# Reading a nanobody interface with an SH3b domain

The starting design is a 113-residue nanobody that meets its target, an SH3b domain-containing protein, through CDR2, CDR3 and nearby framework.

Target: MVLGTPVVADADTIRTYPVAPGVRLNVRSGPGTTYGIVRVLPEGARVPIFCQTTGTTVTGPYGTSKIWDNIDNGEYVSDAYVYTGSDGNVASPCG

Starting nanobody: DVQLVESGGGLVQPGGSLRLSCAASESISSSMPMAWYRQGPGEQRELVAVILSGDRTAYADSVKGRFTISRDNAKNMVYLLMSNLRPEDTAVYYCNRLLRTPWGQGTQVTVSS

Co-folded model of the target and the binder:
């Protein structure tokens, strides 16, 4: 009885993505630079991405982007500073 | 605001099981990310499990293979089934939406020999 359970459970660790090297990244209360900063991530941080949404445009090390990543309860960072290894979205829309 | 109420905690022996419940005051959709967190004494709150759009699930390494997150959108419920519990799992457990939801009171889980 090779139940699918062990394979499914073992395959799904919370994925995290590195913030650009040498950056202390602002975490915002919403998807944009017009939202207040709630904390600042230290250099070398990694973040999960739970959903993605459009917001203000940011130009960063990985390009110019309107994509904002939800990384925790009420917390967003610009995708322009997060290395996902992909041209597009890596998570479902937030809304 | 959506209110979330955690329940199902208690005192359990190592190796035991518990099922935590999270009741939401408003509808939860299958596209809404939901998560369980825990906070041990003197520790920061940490993410334990997440259920994402399409009911995709993921876990912290420390609980993978032992905990299962699920939800029942018709009942506005999210669950955390905890198995093979260890003393280091002792914590207050919180559920939350990842989209600016106030924290509830949590539910205490104590794993003690």
């Amino acid at each position: 009885m090779v139940l699918g359970t062990p394979v499914v459970a073992d395959a799904d660790t919370i994925r995290t993505y590195p913030v650009a090297p040498g950056v202390r990244l602002n975490v915002r209360s919403g998807p944009g630079t017009t939202y207040g900063i709630v904390r600042v991530l230290p250099e070398g941080a990694r973040v999960p991405i739970f959903c993605q949404t459009t917001g203000t445009t940011v130009t960063g090390p990985y390009g110019t982007s309107k994509i904002w990543d939800n990384i925790d309860n009420g917390e967003y960072v610009s995708d322009a500073y997060v290395y996902t290894g992909s041209d597009g979205n890596v998570a479902s829309p937030c809304g | 605001d959506v209110q979330l109420v955690e329940s199902g905690g208690g005192l359990v022996q190592p190796g035991g099981s518990l099922r935590l419940s999270c009741a939401a005051s408003e509808s939860i959709s299958s596209s809404m990310p939901m998560a369980w967190y825990r906070q041990g004494p003197g520790e920061q709150r940490e993410l334990v499990a997440v259920i994402l759009s399409g009911d995709r699930t993921a876990y912290a390494d420390s609980v993978k293979g032992r905990f299962t997150i699920s939800r029942d959108n018709a009942k506005n419920m999210v669950y955390l089934l905890m198995s093979n519990l260890r003393p280091e799992d002792t914590a207050v457990y919180y559920c939350n939406r990842l989209l600016r939801t106030p924290w509830g009171q949590g539910t205490q889980v104590t794993v003690s020999s």

Numbering runs sequentially along each chain, without an antibody scheme. Every structure and binding outcome here is predicted, and none is measured.

The binder's L47, V50, L52 and L98 gather around the target's F50. In CDR2, A58 rests against the target's D12 and I14, and Y59 pairs its backbone with theirs. Framework D61 and K64 hydrogen-bond to the target's T13, and Y37 to its D72. The CDR3 backbone bonds to the target's N70, N73 and G74.

Each mutant is made from, and compared with, the best design so far, called the template. Changes are always in the binder.

## CDR2 and CDR3

The interaction made by the S53→G mutant is predicted to keep the strength of the template. This CDR2 serine only grazes the target's S92, as does glycine, so the hydroxyl seems to contribute little. The template keeps S53.

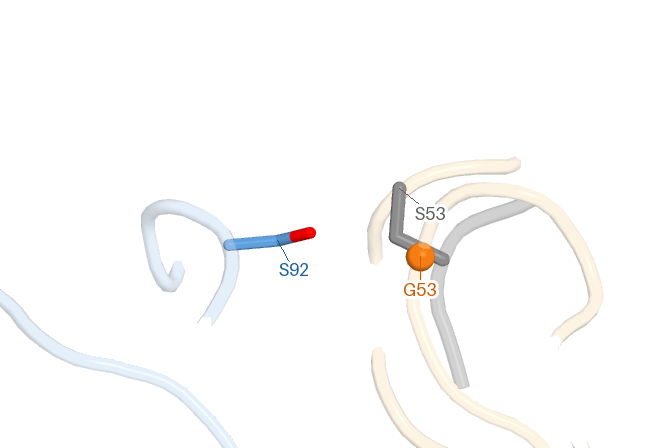
S53→G near the target's S92, with the old side chain in gray, the new in orange and target residues in blue. Each close-up shows one of several predicted models, with close polar atoms joined by dashes; some don't hold up in repeat predictions, and the text doesn't count them.

Predicted binding verdict for Y59→R: worsened. Arginine preserves the backbone pairing with the target's D12 and I14 and adds a hydrogen bond to the D12 backbone, but the binder's K64 no longer lies against the target's T13. The extra bond apparently cannot make up for losing tyrosine, which stays.

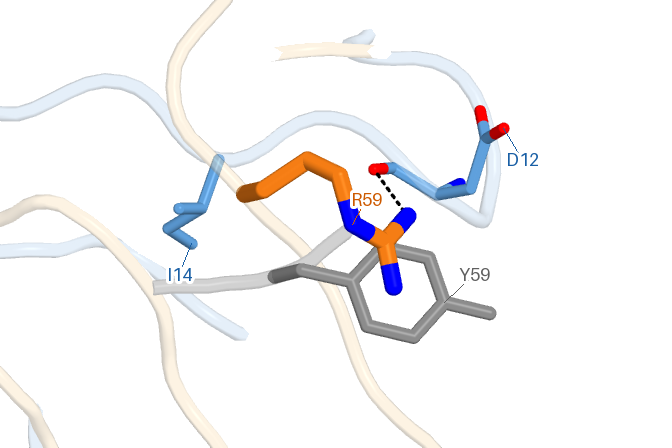
Y59→R with the target's D12 and I14.

For the L99→F mutant, the predicted affinity declines sharply. In CDR3, L99 lightly brushes the target's C51, N70, N73, G74, Y76 and C94. With phenylalanine, the nanobody cannot be placed reliably on the target. The rigid ring may fit poorly, but there are no dependable contacts to confirm that, and L99 stays.

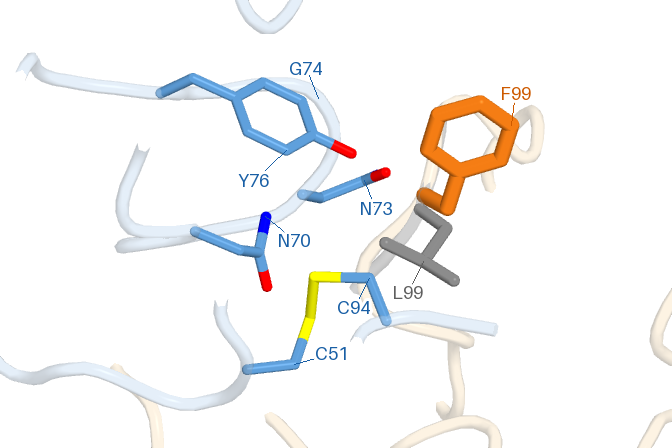
L99→F with the target's C51, N70, N73, G74, Y76 and C94.

## CDR1, CDR2 and the surface around the target's F50

The interaction made by the double mutant P33→R, R56→I is predicted to gain strength over the template. In CDR1, proline only skims the target's C51. Arginine lies against F50, D72 and N73, hydrogen-bonds to N70 and N73, and forms a salt bridge with D72. Its long stem and charged tip suit an aromatic ring bordered by polar groups. Position 56, in CDR2, has no lasting contact before or after, though this mutant alone cannot divide the credit.

The nanobody also settles differently. Its S31 backbone bonds to the target's N73, D61 pairs with the target's R15, and L47 trades F50 for T16. The binder's Y37 releases D72, and the L98 backbone releases N70. Both changes enter the template.

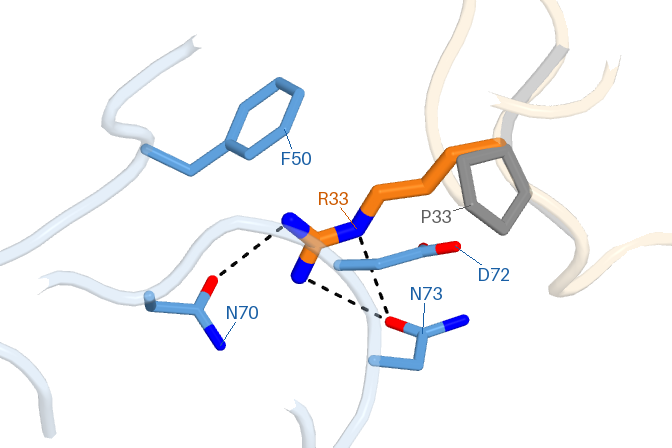
P33→R with the target's F50, N70, D72 and N73, the old binder laid onto the new pose.

Predicted binding verdict for Y59→V: much worsened. Valine keeps the backbone bonds to the target's D12 and I14, yet the nanobody moves. The binder's R33 leaves F50 and N70 and bonds to the backbone of the target's P93, while Y37 returns to D72. Tyrosine may help position CDR2 in a way its direct contacts do not reveal, and it is retained.

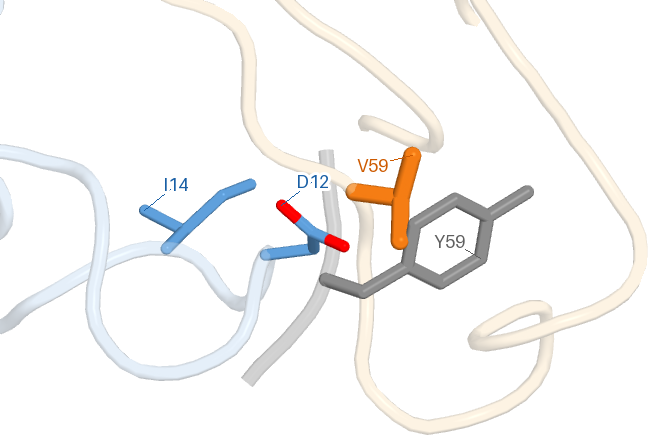
Y59→V with the target's D12 and I14.

For the S31→F, T57→S mutant, the computed affinity falls steeply. Phenylalanine loses the backbone bond that S31 makes to the target's N73 and finds no stable replacement. In CDR2, serine grazes the target's D12 just as threonine does. The binder shifts, costing R33 its bond to N70 and its salt bridge with D72. Either change could be responsible, and neither is kept.

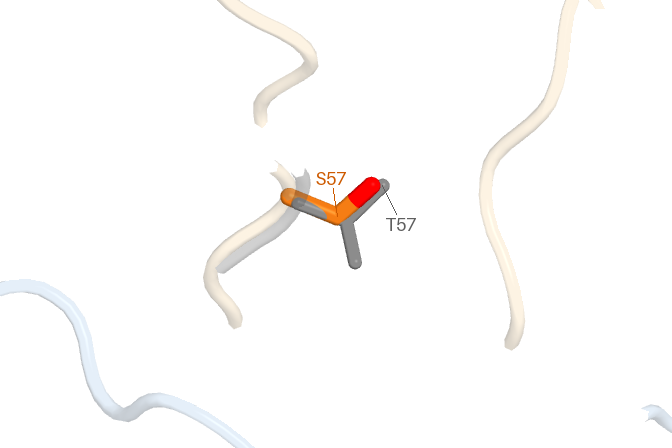
T57→S, the old binder laid onto the new pose, with no target residue near enough to draw.

The interaction made by the R33→V, L99→A mutant is predicted to lose much of the template's strength. Valine still touches the target's F50 but cannot reproduce arginine's polar bonds. L99 in this template rests on the target's V47 and bonds through its backbone to R39, whereas alanine merely brushes N73 and G74 in a displaced complex. Both shortened side chains give up contacts, so the blame cannot be assigned, and the pair is dropped.

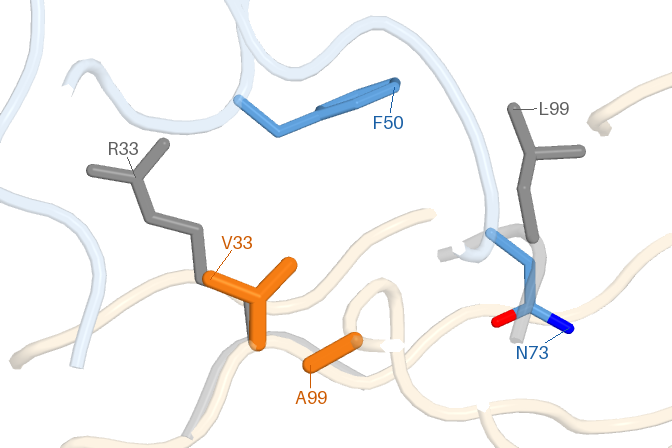
R33→V and L99→A with the target's F50 and N73, the old binder laid onto the new pose.

Predicted binding verdict for T57→L: worsened. Both residues make only glancing contact with the target's D12, so local contacts do not explain the result. The nanobody nevertheless moves, breaking the bonds from its S31 to N73 and its R33 to N70, while its Y37 regains D72. T57 remains.

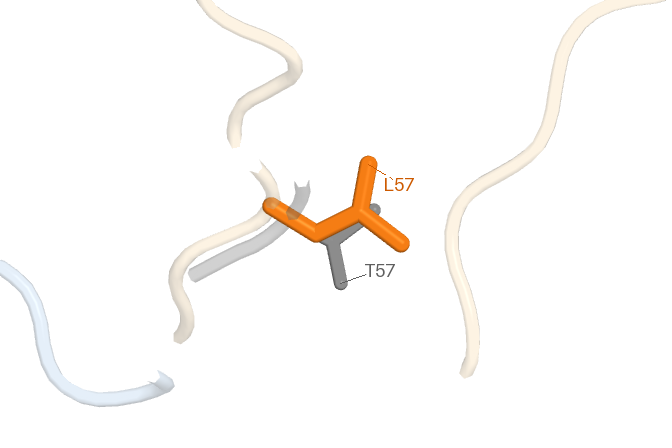
T57→L, the old binder laid onto the new pose, with no target residue within drawing range.

For the L98→M mutant, the modelled affinity declines markedly. Both side chains lie against the target's F50 and D72, but the backbone here abandons R39 for N70 and G74, its partners in the starting design. The binder's R33 loses N70. Branched leucine may hold CDR3 in place better than flexible methionine does, and the template keeps it.

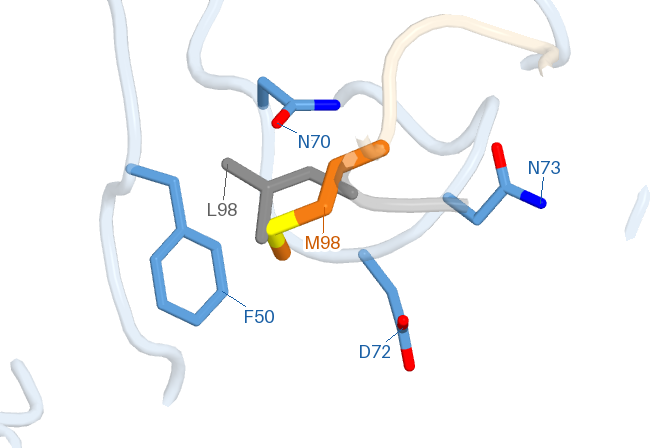
L98→M with the target's F50, N70, D72 and N73, the old binder laid onto the new pose.

The interaction made by the R33→P mutant is predicted to be far weaker than the template's. Proline rests against the target's C51 and replaces none of arginine's bonds. Starting contacts return, including the binder's Y37 with D72 and L47 with F50, and the salt bridge from D61 to the target's R15 disappears. Because I56 is still present, this reversal isolates R33 as essential to the earlier gain. Arginine stays.

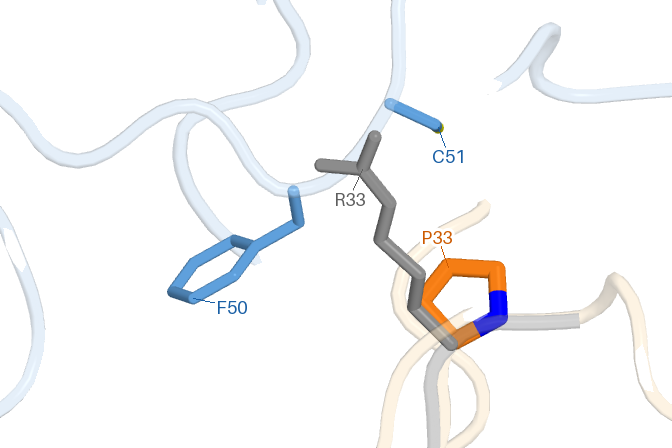
R33→P with the target's F50 and C51, the old binder laid onto the new pose.

Predicted binding verdict for A58→L with Y59→F: greatly worsened. Leucine adds the target's T13 to alanine's contacts with D12 and I14, and phenylalanine keeps the backbone pairing. The complex still rearranges, pulling the binder's R33 off F50 and N70. The added bulk or the missing hydroxyl could be the cause, and neither change is carried forward.

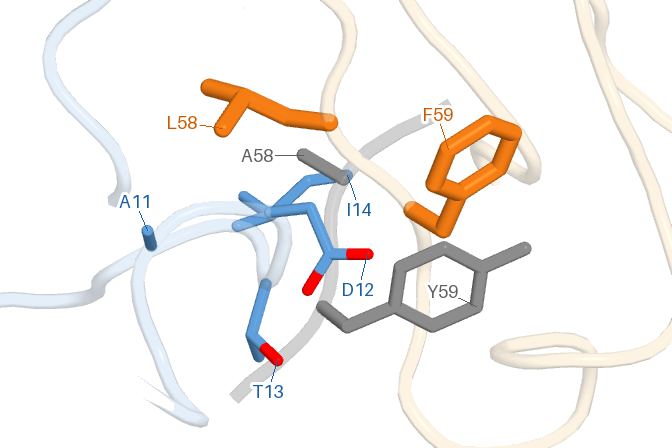
A58→L and Y59→F with the target's A11, D12, T13 and I14.

For the R33→N, L99→F mutant, the predicted affinity drops a long way. Asparagine hydrogen-bonds to the target's D72 and N73 but lacks arginine's salt bridge and its contacts with F50 and N70. Phenylalanine keeps the backbone bond to the target's R39 and spreads from V47 onto R46 and P48. That wider contact does not rescue the pair, which is discarded.

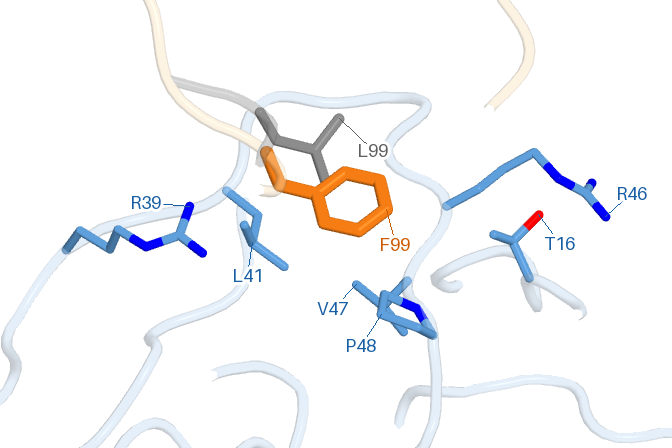
L99→F with the target's T16, R39, L41, R46, V47 and P48.

## In and around the three binding loops

The interaction made by the M34→L mutant is predicted to gain strength over the template. Neither residue has a persistent target contact, so the interface offers no direct explanation. This CDR1 position usually points into a nanobody's core, and leucine may steady the neighboring R33 from there. L34 joins the template.

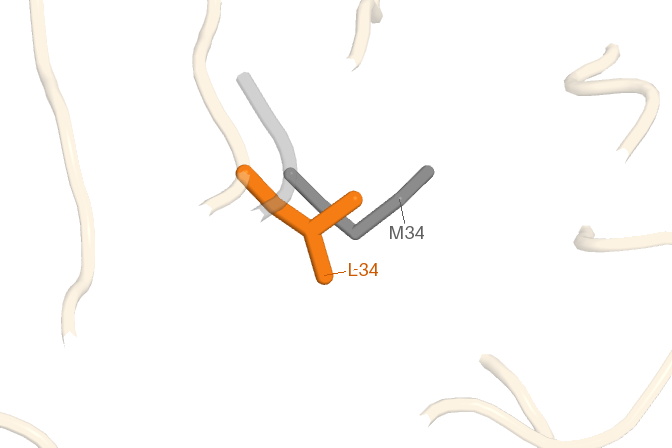
M34→L, with no target residue close enough to draw.

Predicted binding verdict for A58→K: improved. Lysine keeps alanine's contacts with the target's D12 and I14, reaches F50, and hydrogen-bonds to the A11 backbone. Its hydrocarbon stem plausibly covers nonpolar surface while its amine finds a partner in this acidic loop. The binder's V50 also gains contact with F50, although S31 and R33 lose their hydrogen bonds to the target's N73. K58 is carried forward.

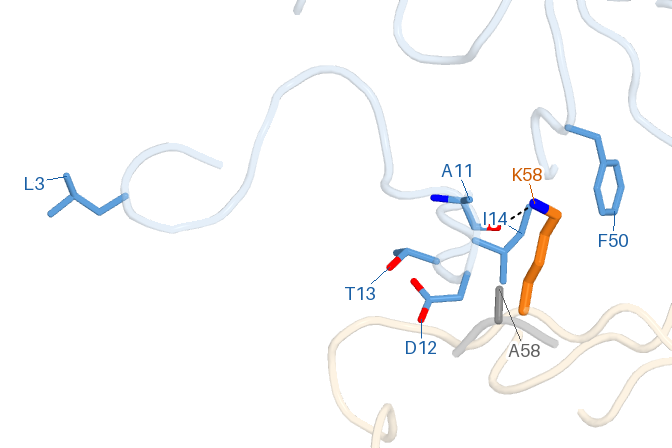
A58→K with the target's L3, A11, D12, T13, I14 and F50.

For the Y59→L, L99→Y mutant, the computed affinity declines. Both positions keep their backbone bonds. The new tyrosine leaves the target's V47 for P42 and A45 and bonds to the G44 backbone. The binder's S31 and R33 recover their bonds to N73, but R33 loses N70 and D72, and V50 loses F50. This suggests that N73 is the less valuable partner. The two changes cannot be separated, and neither is kept.

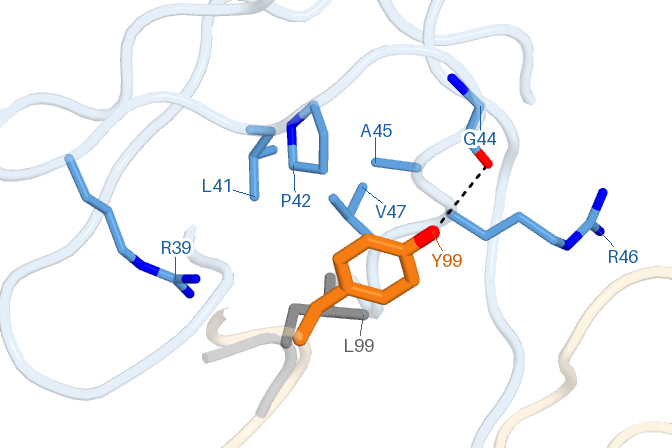
L99→Y with the target's R39, L41, P42, G44, A45, R46 and V47.

The interaction made by the T57→K mutant is expected to match the template's in strength. Lysine, like threonine, only skirts the target's D12 and forms no salt bridge with it. A nearby opposite charge seems to offer little unless the two actually pair. T57 stays.

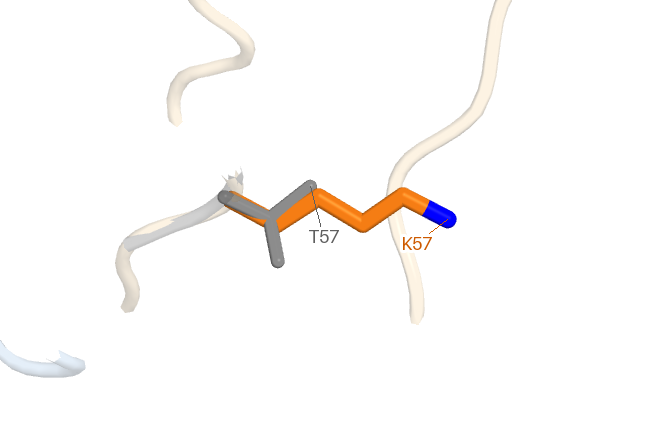
T57→K, with no target residue near enough to be shown.

Predicted binding verdict for R33→Q: worsened. In this template, arginine lies against the target's F50, D72 and N73 and bonds to N70. Glutamine bonds to D72 and touches N73 but misses F50 and N70, probably because it is shorter. The binder's S31 regains its bond to N73 without making up the loss, so R33 remains.

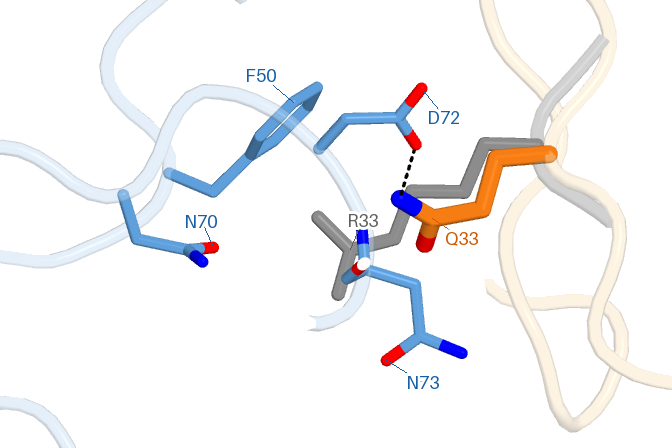
R33→Q with the target's F50, N70, D72 and N73.

For the S31→T mutant, the predicted affinity holds steady. Serine now has only a faint contact with the target's N73, and threonine has the same. The extra methyl appears to make no difference, and S31 is kept.

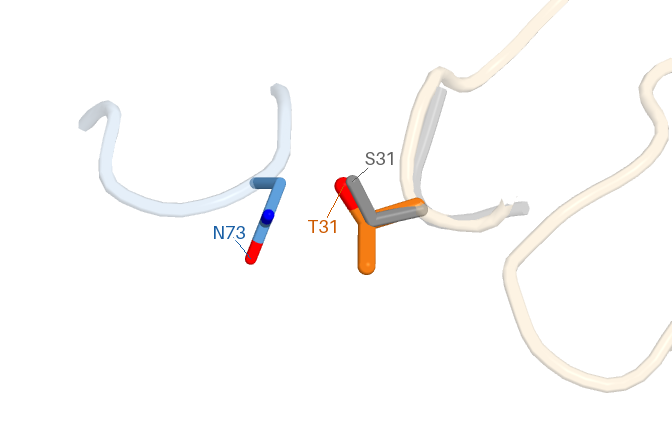
S31→T beside the target's N73.

## The whole interface

The best design overall carries P33→R, M34→L, R56→I and A58→K. It is predicted to bind far better than the starting nanobody, with a confidently modelled interface.

Final nanobody: DVQLVESGGGLVQPGGSLRLSCAASESISSSMRLAWYRQGPGEQRELVAVILSGDITKYADSVKGRFTISRDNAKNMVYLLMSNLRPEDTAVYYCNRLLRTPWGQGTQVTVSS

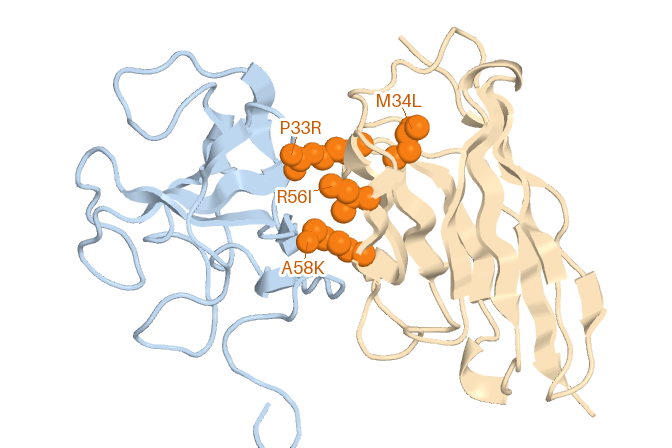
The final complex, with the target in pale blue, the binder in pale orange and side chains that differ from the start as orange spheres.

The predictions favor a binder that surrounds the target's F50, here with nonpolar V50, L52 and L98 and with the long, positively charged R33 and K58. Arginine at 33 also reaches the target's N70, D72 and N73, while lysine at 58 spans I14 and D12 to bond with the A11 backbone. Leucine is preferred to methionine at 34, although it makes no lasting contact.

Along the target's stretch from D10 to T16, the favored arrangement combines backbone pairing from Y59, nonpolar contact from L47 and complementary charges. The binder's D61 pairs with R15, and its K64 with D10 and D12. In CDR3, L98 and L99 bond through their backbones to the target's R39, and L99 covers V47. The binder's R100 forms salt bridges with D72 and E75, despite lying close to the like-charged R39.

The predictions argue against shorter, neutral residues at 33, methionine at 98, leucine at 57 and phenylalanine at 99. Every mutant that replaces Y59 also fares worse, even with its backbone bonds intact. Glycine at 53, lysine at 57 and threonine at 31 are tolerated without gain. Above all, the models favor keeping R33 against the target's F50 and N70 over adding contacts that come with its displacement.